# Substitutions in a nanobody against methionine sulfoxide reductase MsrA

The target is peptide methionine sulfoxide reductase MsrA.

Target sequence: MARTEHATFAGGCFWCMVHPFDEIPGVLQVTSGYTGGQVPHPTYEEVCQQDTGHREAVDIVFDPDQVSYETLLDIYWRQIDPLDPGGQFADRGPSYRTAIFYHSEAQRQAAEASKTRIQAKFHGPIATEILPAAPFYPAETYHQDYYRKNPVHYQRYRIGSGREQFLRQHWAD

Starting nanobody, numbered sequentially along the chain: QVQLVESGGALVQPGGSLRLSCAASGFTSDILMVRWYRQAPGKEREWVAGMKIFPGGKSYEDSVKGRFTISRDDARNTVYLQMNSLKPEDTAVYYCNVITGQNYWGQGTQVTVSS

Modelled complex:
């Protein structure tokens, strides 16, 4: 069996967090879901009420021999506004706050090192939290791979929310 | 041209209720998300409530949860904020916000809660 590892990232709306991870060689699966809270098996509507403790997140299954956790971290930082403590772009509240959920001490150390490097690039304190992994609950089927299933609606949301413009402004490569 | 017009702001006693309306007109694209923000004197504009038209989830800032309800009437093309159990700290100008593929703001309506 191929060796696998999990990476779990919260970056606001989990529709926006699937690509580009799902196209990276060595990434085997990307699942949109809820994690970090105490309510088991939450629904989207429950999480939207902002009182479950859950964050919208993606769980990434990857082969560490093909792609490093550090590479996934570099990609993650490029998907978010790391200075926003209240949510992400148009999406406000605790369920949209950024976080890295580590699955090992090695992941924690890599995440902390990456946060230090990113701090040098941004004026102001990085709001993204580094937290131990918690149970991950996959979201409803219609949320999975949303950017691929509904590309026009997704793109209008990404632009209208302000995410697209922010990422172009800060990561124009 | 796109217009968002808020109404329903008033002076009300603590514990009272108000219903704010936001009349939307001139949109040529489907509305994706509607939000209410508020701004108290000397403070930054803060998020109060939001609703994604699809998939329909509603969300609220902690201090208003259980007291405020966001809703939309498609037939009237109007967004509402029902505010119950009002407190002096709810005093602010309330703004309607609509997202399509662009982001639109209304001009605001004043809510004042005082005894």
């Amino acid at each position: 069996m191929a060796r696998t590892e999990h990476a779990t990232f919260a970056g606001g709306c989990f529709w926006c967090m699937v690509h580009p991870f799902d196209e990276i060689p060595g990434v085997l699966q990307v699942t949109s879901g809820y994690t970090g809270g105490q309510v088991p098996h939450p629904t989207y509507e429950e999480v939207c009420q902002q009182d479950t403790g859950h964050r919208e997140a993606v769980d990434i299954v990857f082969d560490p021999d093909q792609v490093s956790y550090e590479t996934l971290l570099d990609i993650y930082w490029r998907q978010i506004d790391p200075l926003d403590p209240g949510g992400q772009f148009a999406d406000r509240g605790p369920s949209y706050r950024t976080a890295i959920f580590y699955h090992s001490e090695a992941q924690r150390q890599a995440a902390e090192a990456s946060k230090t490097r990113i701090q040098a690039k941004f004026h102001g304190p990085i709001a993204t939290e580094i937290l131990p992994a918690a149970p991950f609950y996959p979201a409803e089927t219609y949320h999975q791979d949303y950017y691929r299933k509904n590309p026009v609606h997704y793109q209008r949301y990404r632009i209208g929310s302000g995410r697209e413009q922010f990422l172009r402004q800060h990561w124009a490569d | 041209q796109v217009q968002l017009v808020e109404s329903g702001g008033a002076l009300v006693q603590p514990g009272g209720s108000l219903r704010l309306s936001c009349a939307a007109s001139g949109f040529t694209s489907d509305i994706l998300m509607v939000r209410w923000y508020r701004q108290a004197p000397g403070k930054e504009r803060e998020w109060v409530a939001g609703m994604k038209i699809f998939p329909g989830g509603k969300s609220y800032e902690d201090s208003v949860k259980g007291r405020f309800t966001i809703s939309r009437d498609d037939a009237r093309n109007t967004v509402y904020l029902q505010m119950n159990s009002l407190k002096p700290e709810d005093t602010a100008v309330y703004y309607c916000n609509v997202i399509t593929g662009q982001n639109y703001w209304g001009q605001g309506t004043q809510v004042t809660v005082s005894s």

Every structure here is a computed model, and every binding outcome is a prediction drawn from those models rather than a measurement.

## T to V at position 100

The first mutant changes T to V at position 100 in the binder's CDR3, where threonine only grazes the target's R156. Owing to this substitution, the complex is predicted to weaken. V100 makes a backbone hydrogen bond to R156, so the contacts do not explain the loss. The starting sequence remains the working design.

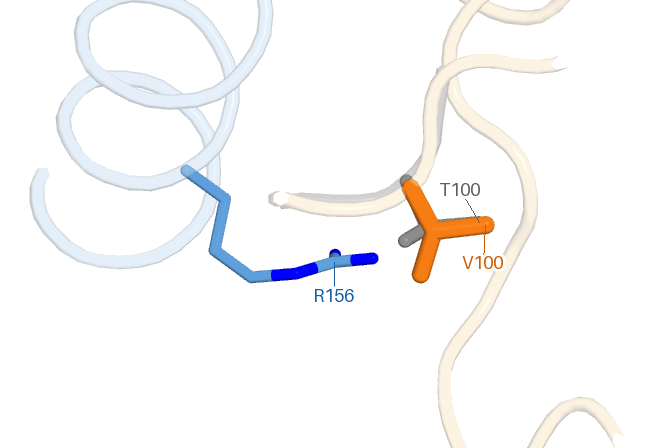
T to V at position 100 beside the target's R156, with the old side chain gray, the new one orange and target residues blue. In every panel, a dashed line is a polar contact in that particular model; the description keeps to bonds found in a majority of the models.

## G to R at position 57 and G to F at position 101

The binder's G57, in CDR2, lies lightly against the target's Y44 and C48, while G101, in CDR3, brushes the target's R156, I159 and G160. The prediction for the pair: a far worse binder. The model cannot place this mutant reliably on the target. Either bulky side chain could crowd a spot where glycine fits, but their effects cannot be separated, and both are discarded.

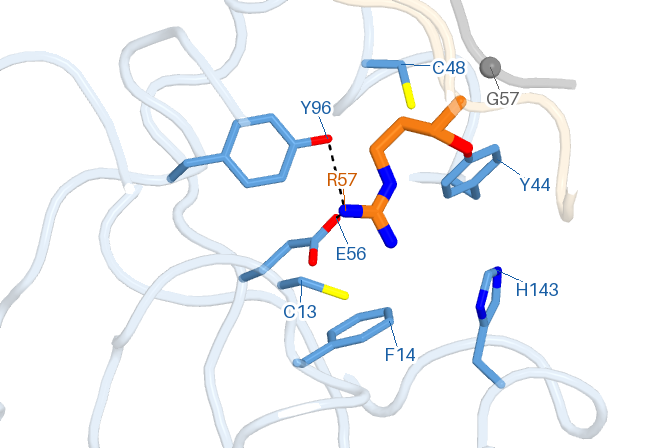
G to R at position 57, with target residues including Y44, C48 and Y96.

## K to R at position 58

K58, in the binder's CDR2, makes only glancing contact with the target's C48 and Q49. Predicted affinity following the change to arginine turns out essentially unchanged. R58 skims the same residues, and one long, positive side chain probably serves much like another here. The working design keeps lysine.

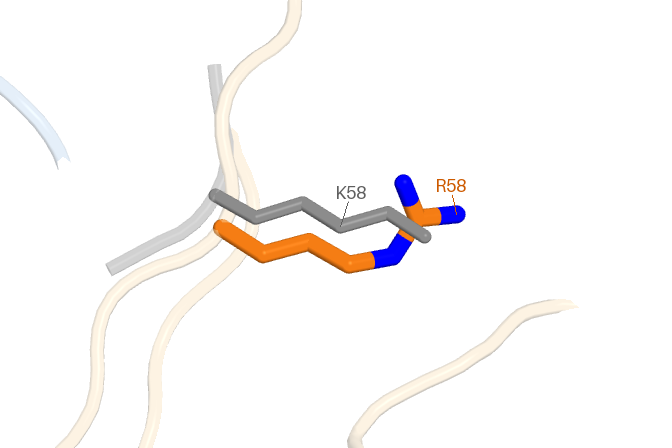
K to R at position 58, with no target residue close enough to be drawn.

## L to M at position 32 and G to N at position 57

The binder's L32, in CDR1, rests against the target's H153, R156 and Y157, and G57 sits at the edge of the target's Y44 and C48. With both substitutions applied, binding is expected to be greatly reduced. No dependable binding arrangement emerges, and neither change is kept. Both mutants that replace G57 fare badly, hinting that this spot needs glycine's small size or backbone freedom, although each carries a second substitution that could be responsible.

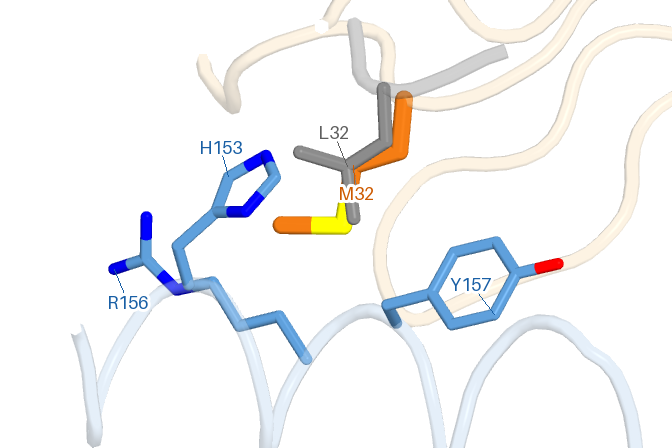
L to M at position 32, with the target's H153, R156 and Y157.

## K to I at position 58

This mutant puts isoleucine in place of the binder's K58, which just reaches the target's C48 and Q49. Modelled binding under this substitution is improved. I58 touches those residues as faintly as lysine does, but the binder's nearby P55 gains contact with the target's H143. Since arginine makes no difference, the benefit may come from shedding the charge or from a branched side chain settling CDR2. This mutant becomes the working design.

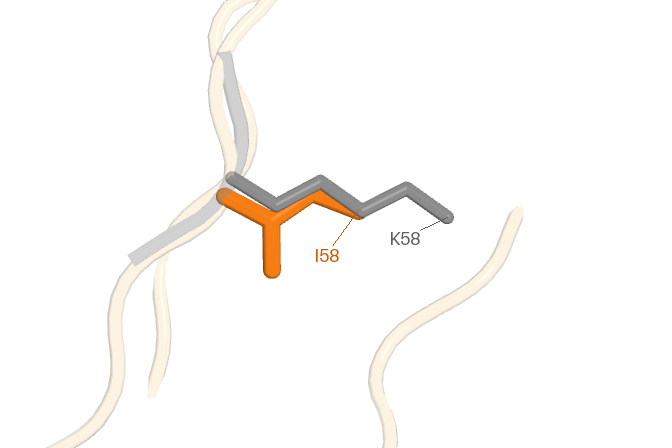
K to I at position 58, with no target residue near enough to be shown.

## G to T at position 101

The binder's G101, loosely adjoining the target's R156, I159 and G160, becomes threonine. In the prediction, the complex stays about as stable as before. T101 settles against R156, and the binder's K52 gains packing against the target's Y157. However, the binder's L32 loses the target's H153 and Y157, and its N103 loses a hydrogen bond to the G160 backbone. Gains and losses plausibly cancel, and the working design is unchanged.

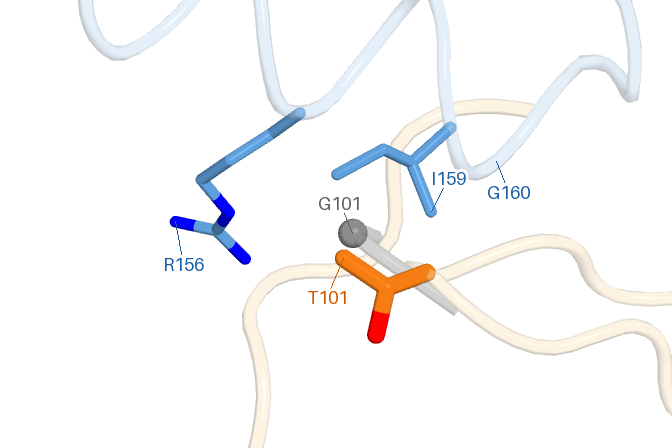
G to T at position 101, with the target's R156, I159 and G160.

## Q to H at position 102

Q102, in the binder's CDR3, has only a faint contact with the target's G160. The forecast for histidine: no real change in binding. H102 is just as peripheral, which suggests that neither polar side chain contributes much. Glutamine stays.

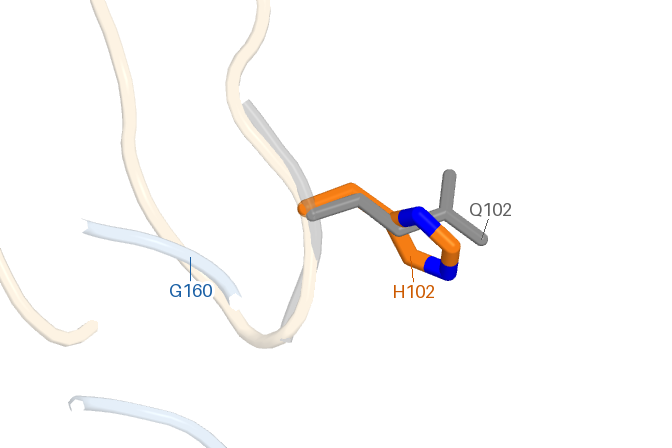
Q to H at position 102, with the target's G160.

## F to I at position 54

In the working design, the binder's F54 in CDR2 lies against the target's aromatic Y142 and Y146. Computed affinity following the change to isoleucine turns out higher. I54 leaves those tyrosines and leans on the target's H153 instead. A smaller, branched hydrophobic group may fit better between these helical residues, even at the cost of ring-to-ring contact. The working design now carries I54 and I58.

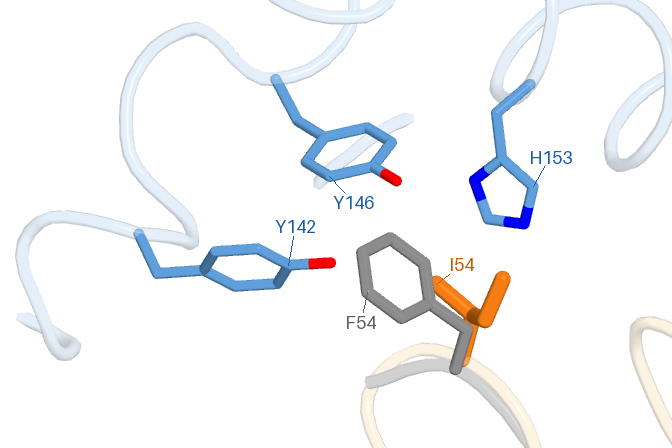
F to I at position 54, with the target's Y142, Y146 and H153.

## K to I at position 52 and P to R at position 55

The binder's K52 forms a salt bridge with the target's D91 and hydrogen bonds to its Y44 and Y96. The binder's P55 nestles among the target's W15, Y44, Y142 and H143. With both CDR2 substitutions applied, predicted binding is sharply reduced. The model finds no convincing way to dock the mutant. Isoleucine cannot make lysine's polar bonds, and arginine brings length and charge to an aromatic pocket, so either could be the cause. Neither is carried forward.

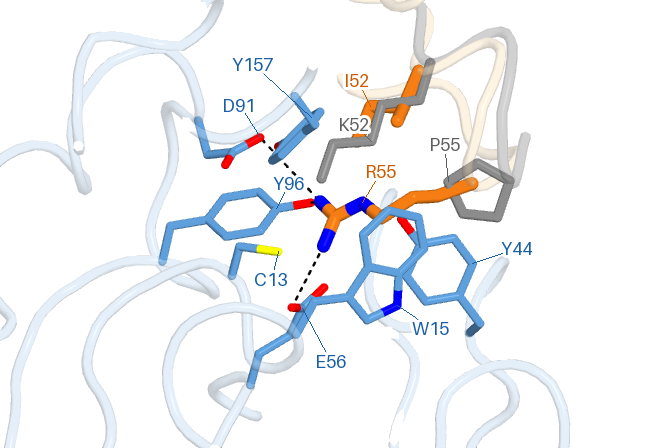
P to R at position 55 and K to I at position 52, with target residues including W15, Y44, D91 and Y96.

## N to S at position 103

N103, in the binder's CDR3, hydrogen-bonds to the backbone of the target's G160. Binding under the change to serine is predicted to be preserved. The shorter S103 gives up that bond and hardly reaches G160. The bond is probably worth little, as is common where water can replace a partner. The working design retains asparagine.

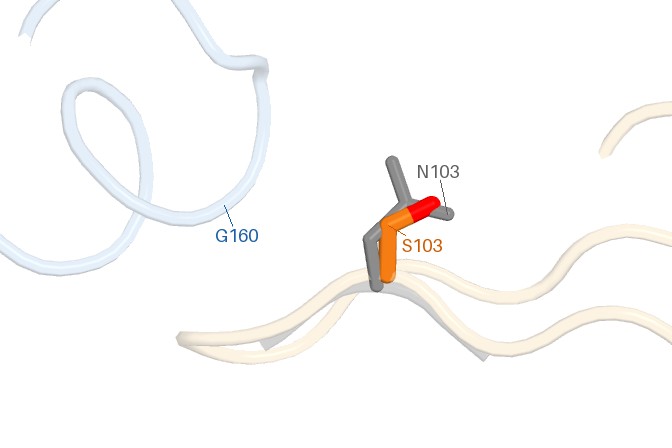
N to S at position 103, with the target's G160.

## G to I at position 56 and G to S at position 101

The binder's G56, in CDR2, grazes the target's Y44, and G101 skirts the target's R156, I159 and G160. With these two substitutions, the modelled complex holds about as well as before. I56 only brushes the target's Y44 and E45, while S101 lies against R156. Elsewhere, the binder's K52 loses its hydrogen bond to Y44, its I54 loses H153, and its N103 loses the bond to G160. Both positions appear to have room for these side chains, but the pair brings no net gain and is set aside.

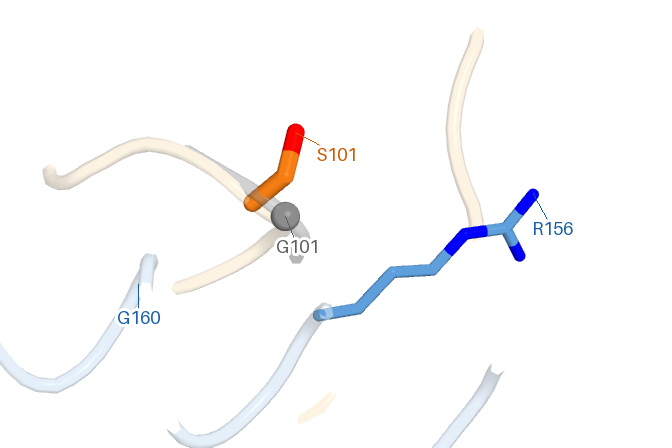
G to S at position 101, with the target's R156 and G160.

## S to L at position 59

S59, in the binder's CDR2, makes slight contact with the target's C48 and Q50. The computed result for leucine: much the same binding. L59 sits against the target's C48, Q50 and Y96, yet the added contact brings no benefit, perhaps because covering a partly polar surface with a hydrophobic group has its own cost. Serine stays.

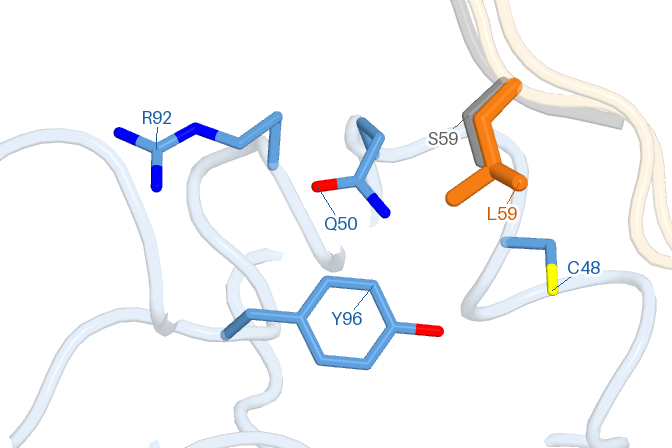
S to L at position 59, with the target's C48, Q50, R92 and Y96.

## S to E at position 29 and G to T at position 101

The binder's S29, in CDR1, just reaches the target's R156, as does G101, which also borders the target's I159 and G160. Predicted affinity following the two substitutions turns out higher. E29 makes no lasting target contact, while T101 rests on R156. Packing against the target's Y157 passes from the binder's L32 to its K52, and the hydrogen bonds from K52 to Y44 and from the binder's N103 to G160 are lost.

Glutamate might attract R156 from a distance. Threonine alone is neutral in the earlier mutant, but that one still has F54, so neither substitution can take sole credit. Both enter the working design.

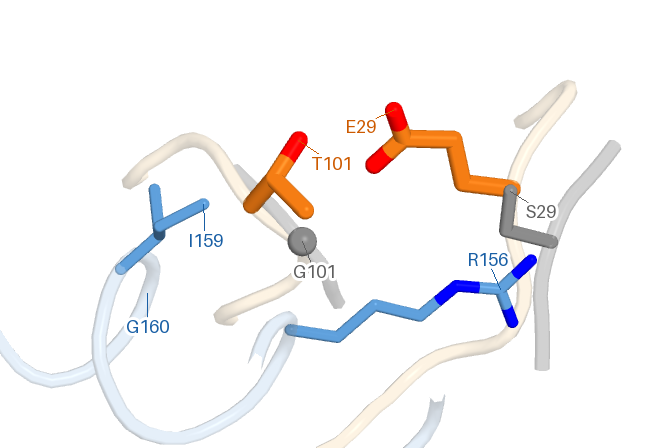
G to T at position 101 and S to E at position 29, with the target's R156, I159 and G160.

## I to P at position 54 and P to L at position 55

The binder's I54 leans on the target's H153, and P55 fits among the target's W15, Y44, Y142 and H143. With both substitutions applied, binding is expected to fall steeply. P54 scarcely reaches H153, and L55 keeps W15 and Y142 but loses Y44 and H143. Proline restricts the backbone, so moving it by one position may reshape the loop as well as spoil the fit. Neither change is adopted.

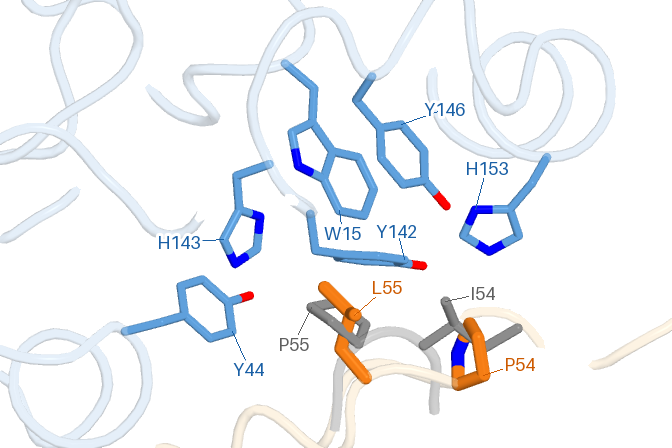
P to L at position 55 and I to P at position 54, with the target's W15, Y44, Y142, H143, Y146 and H153.

## P to F at position 55

Here phenylalanine alone replaces the binder's P55, which contacts the target's W15, Y44, Y142 and H143. Modelled binding under this substitution is severely impaired. F55 touches W15, Y142 and Y146 but loses Y44 and H143. Together with the arginine and leucine mutants, this suggests that the pocket favors proline's compact ring, or the loop shape it imposes, over a larger side chain. The working design keeps P55.

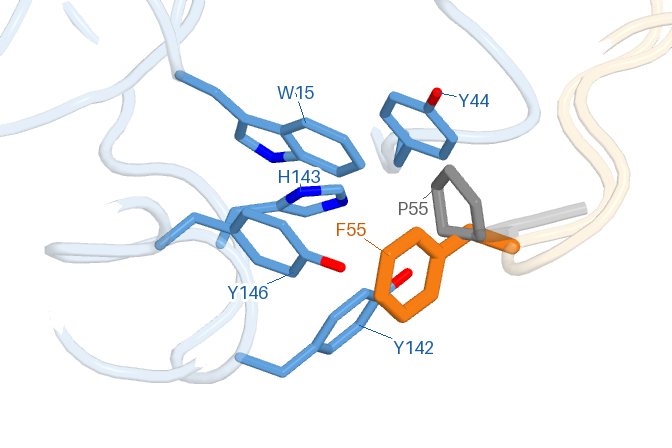
P to F at position 55, with the target's W15, Y44, Y142, H143 and Y146.

## The resulting design

The best design combines S to E at position 29, F to I at position 54, K to I at position 58 and G to T at position 101. It is predicted to bind far better than the starting nanobody, and its interface is modelled with confidence.

Final sequence: QVQLVESGGALVQPGGSLRLSCAASGFTEDILMVRWYRQAPGKEREWVAGMKIIPGGISYEDSVKGRFTISRDDARNTVYLQMNSLKPEDTAVYYCNVITTQNYWGQGTQVTVSS

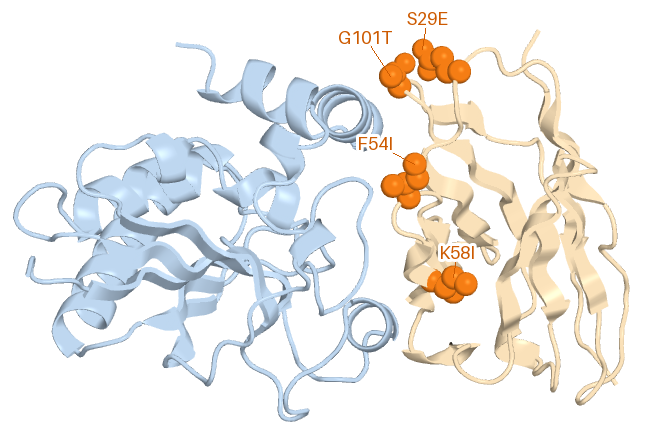
The whole final complex, with the target pale blue, the binder pale orange and the side chains that differ from the start as orange spheres.

## What MsrA wants from a binder

The predictions favor an interface centered on the binder's CDR2. Position 55 calls for proline, seated among the target's W15, Y44, Y142 and H143. Isoleucine is preferred over phenylalanine at position 54, beside the target's H153, and over either positive residue at position 58. Lysine at position 52 pairs with the target's D91 and hydrogen-bonds to its Y96 and Y157, so it looks worth keeping, though it is never changed alone.

Along the target's helix from H153 to G160, the models place the binder's hydrophobic L32 and I99 and the small T101, which is favored in combination with E29. The binder's M33 and R35 meet the target's A90, with R35 bonding to its backbone, and the binder's W47 lies against the target's R92. The binder's K65 pairs with the target's D51, and its K65 and S59 bond to the target backbone at Q49 and C48, respectively. Most of these supporting residues are untested by substitution.

The predictions argue against larger residues at binder position 55, against valine at 100 and, less certainly, against replacing G57. The changes tried at binder positions 59, 102 and 103 make little difference, so adding or removing a contact there is not in itself expected to alter binding.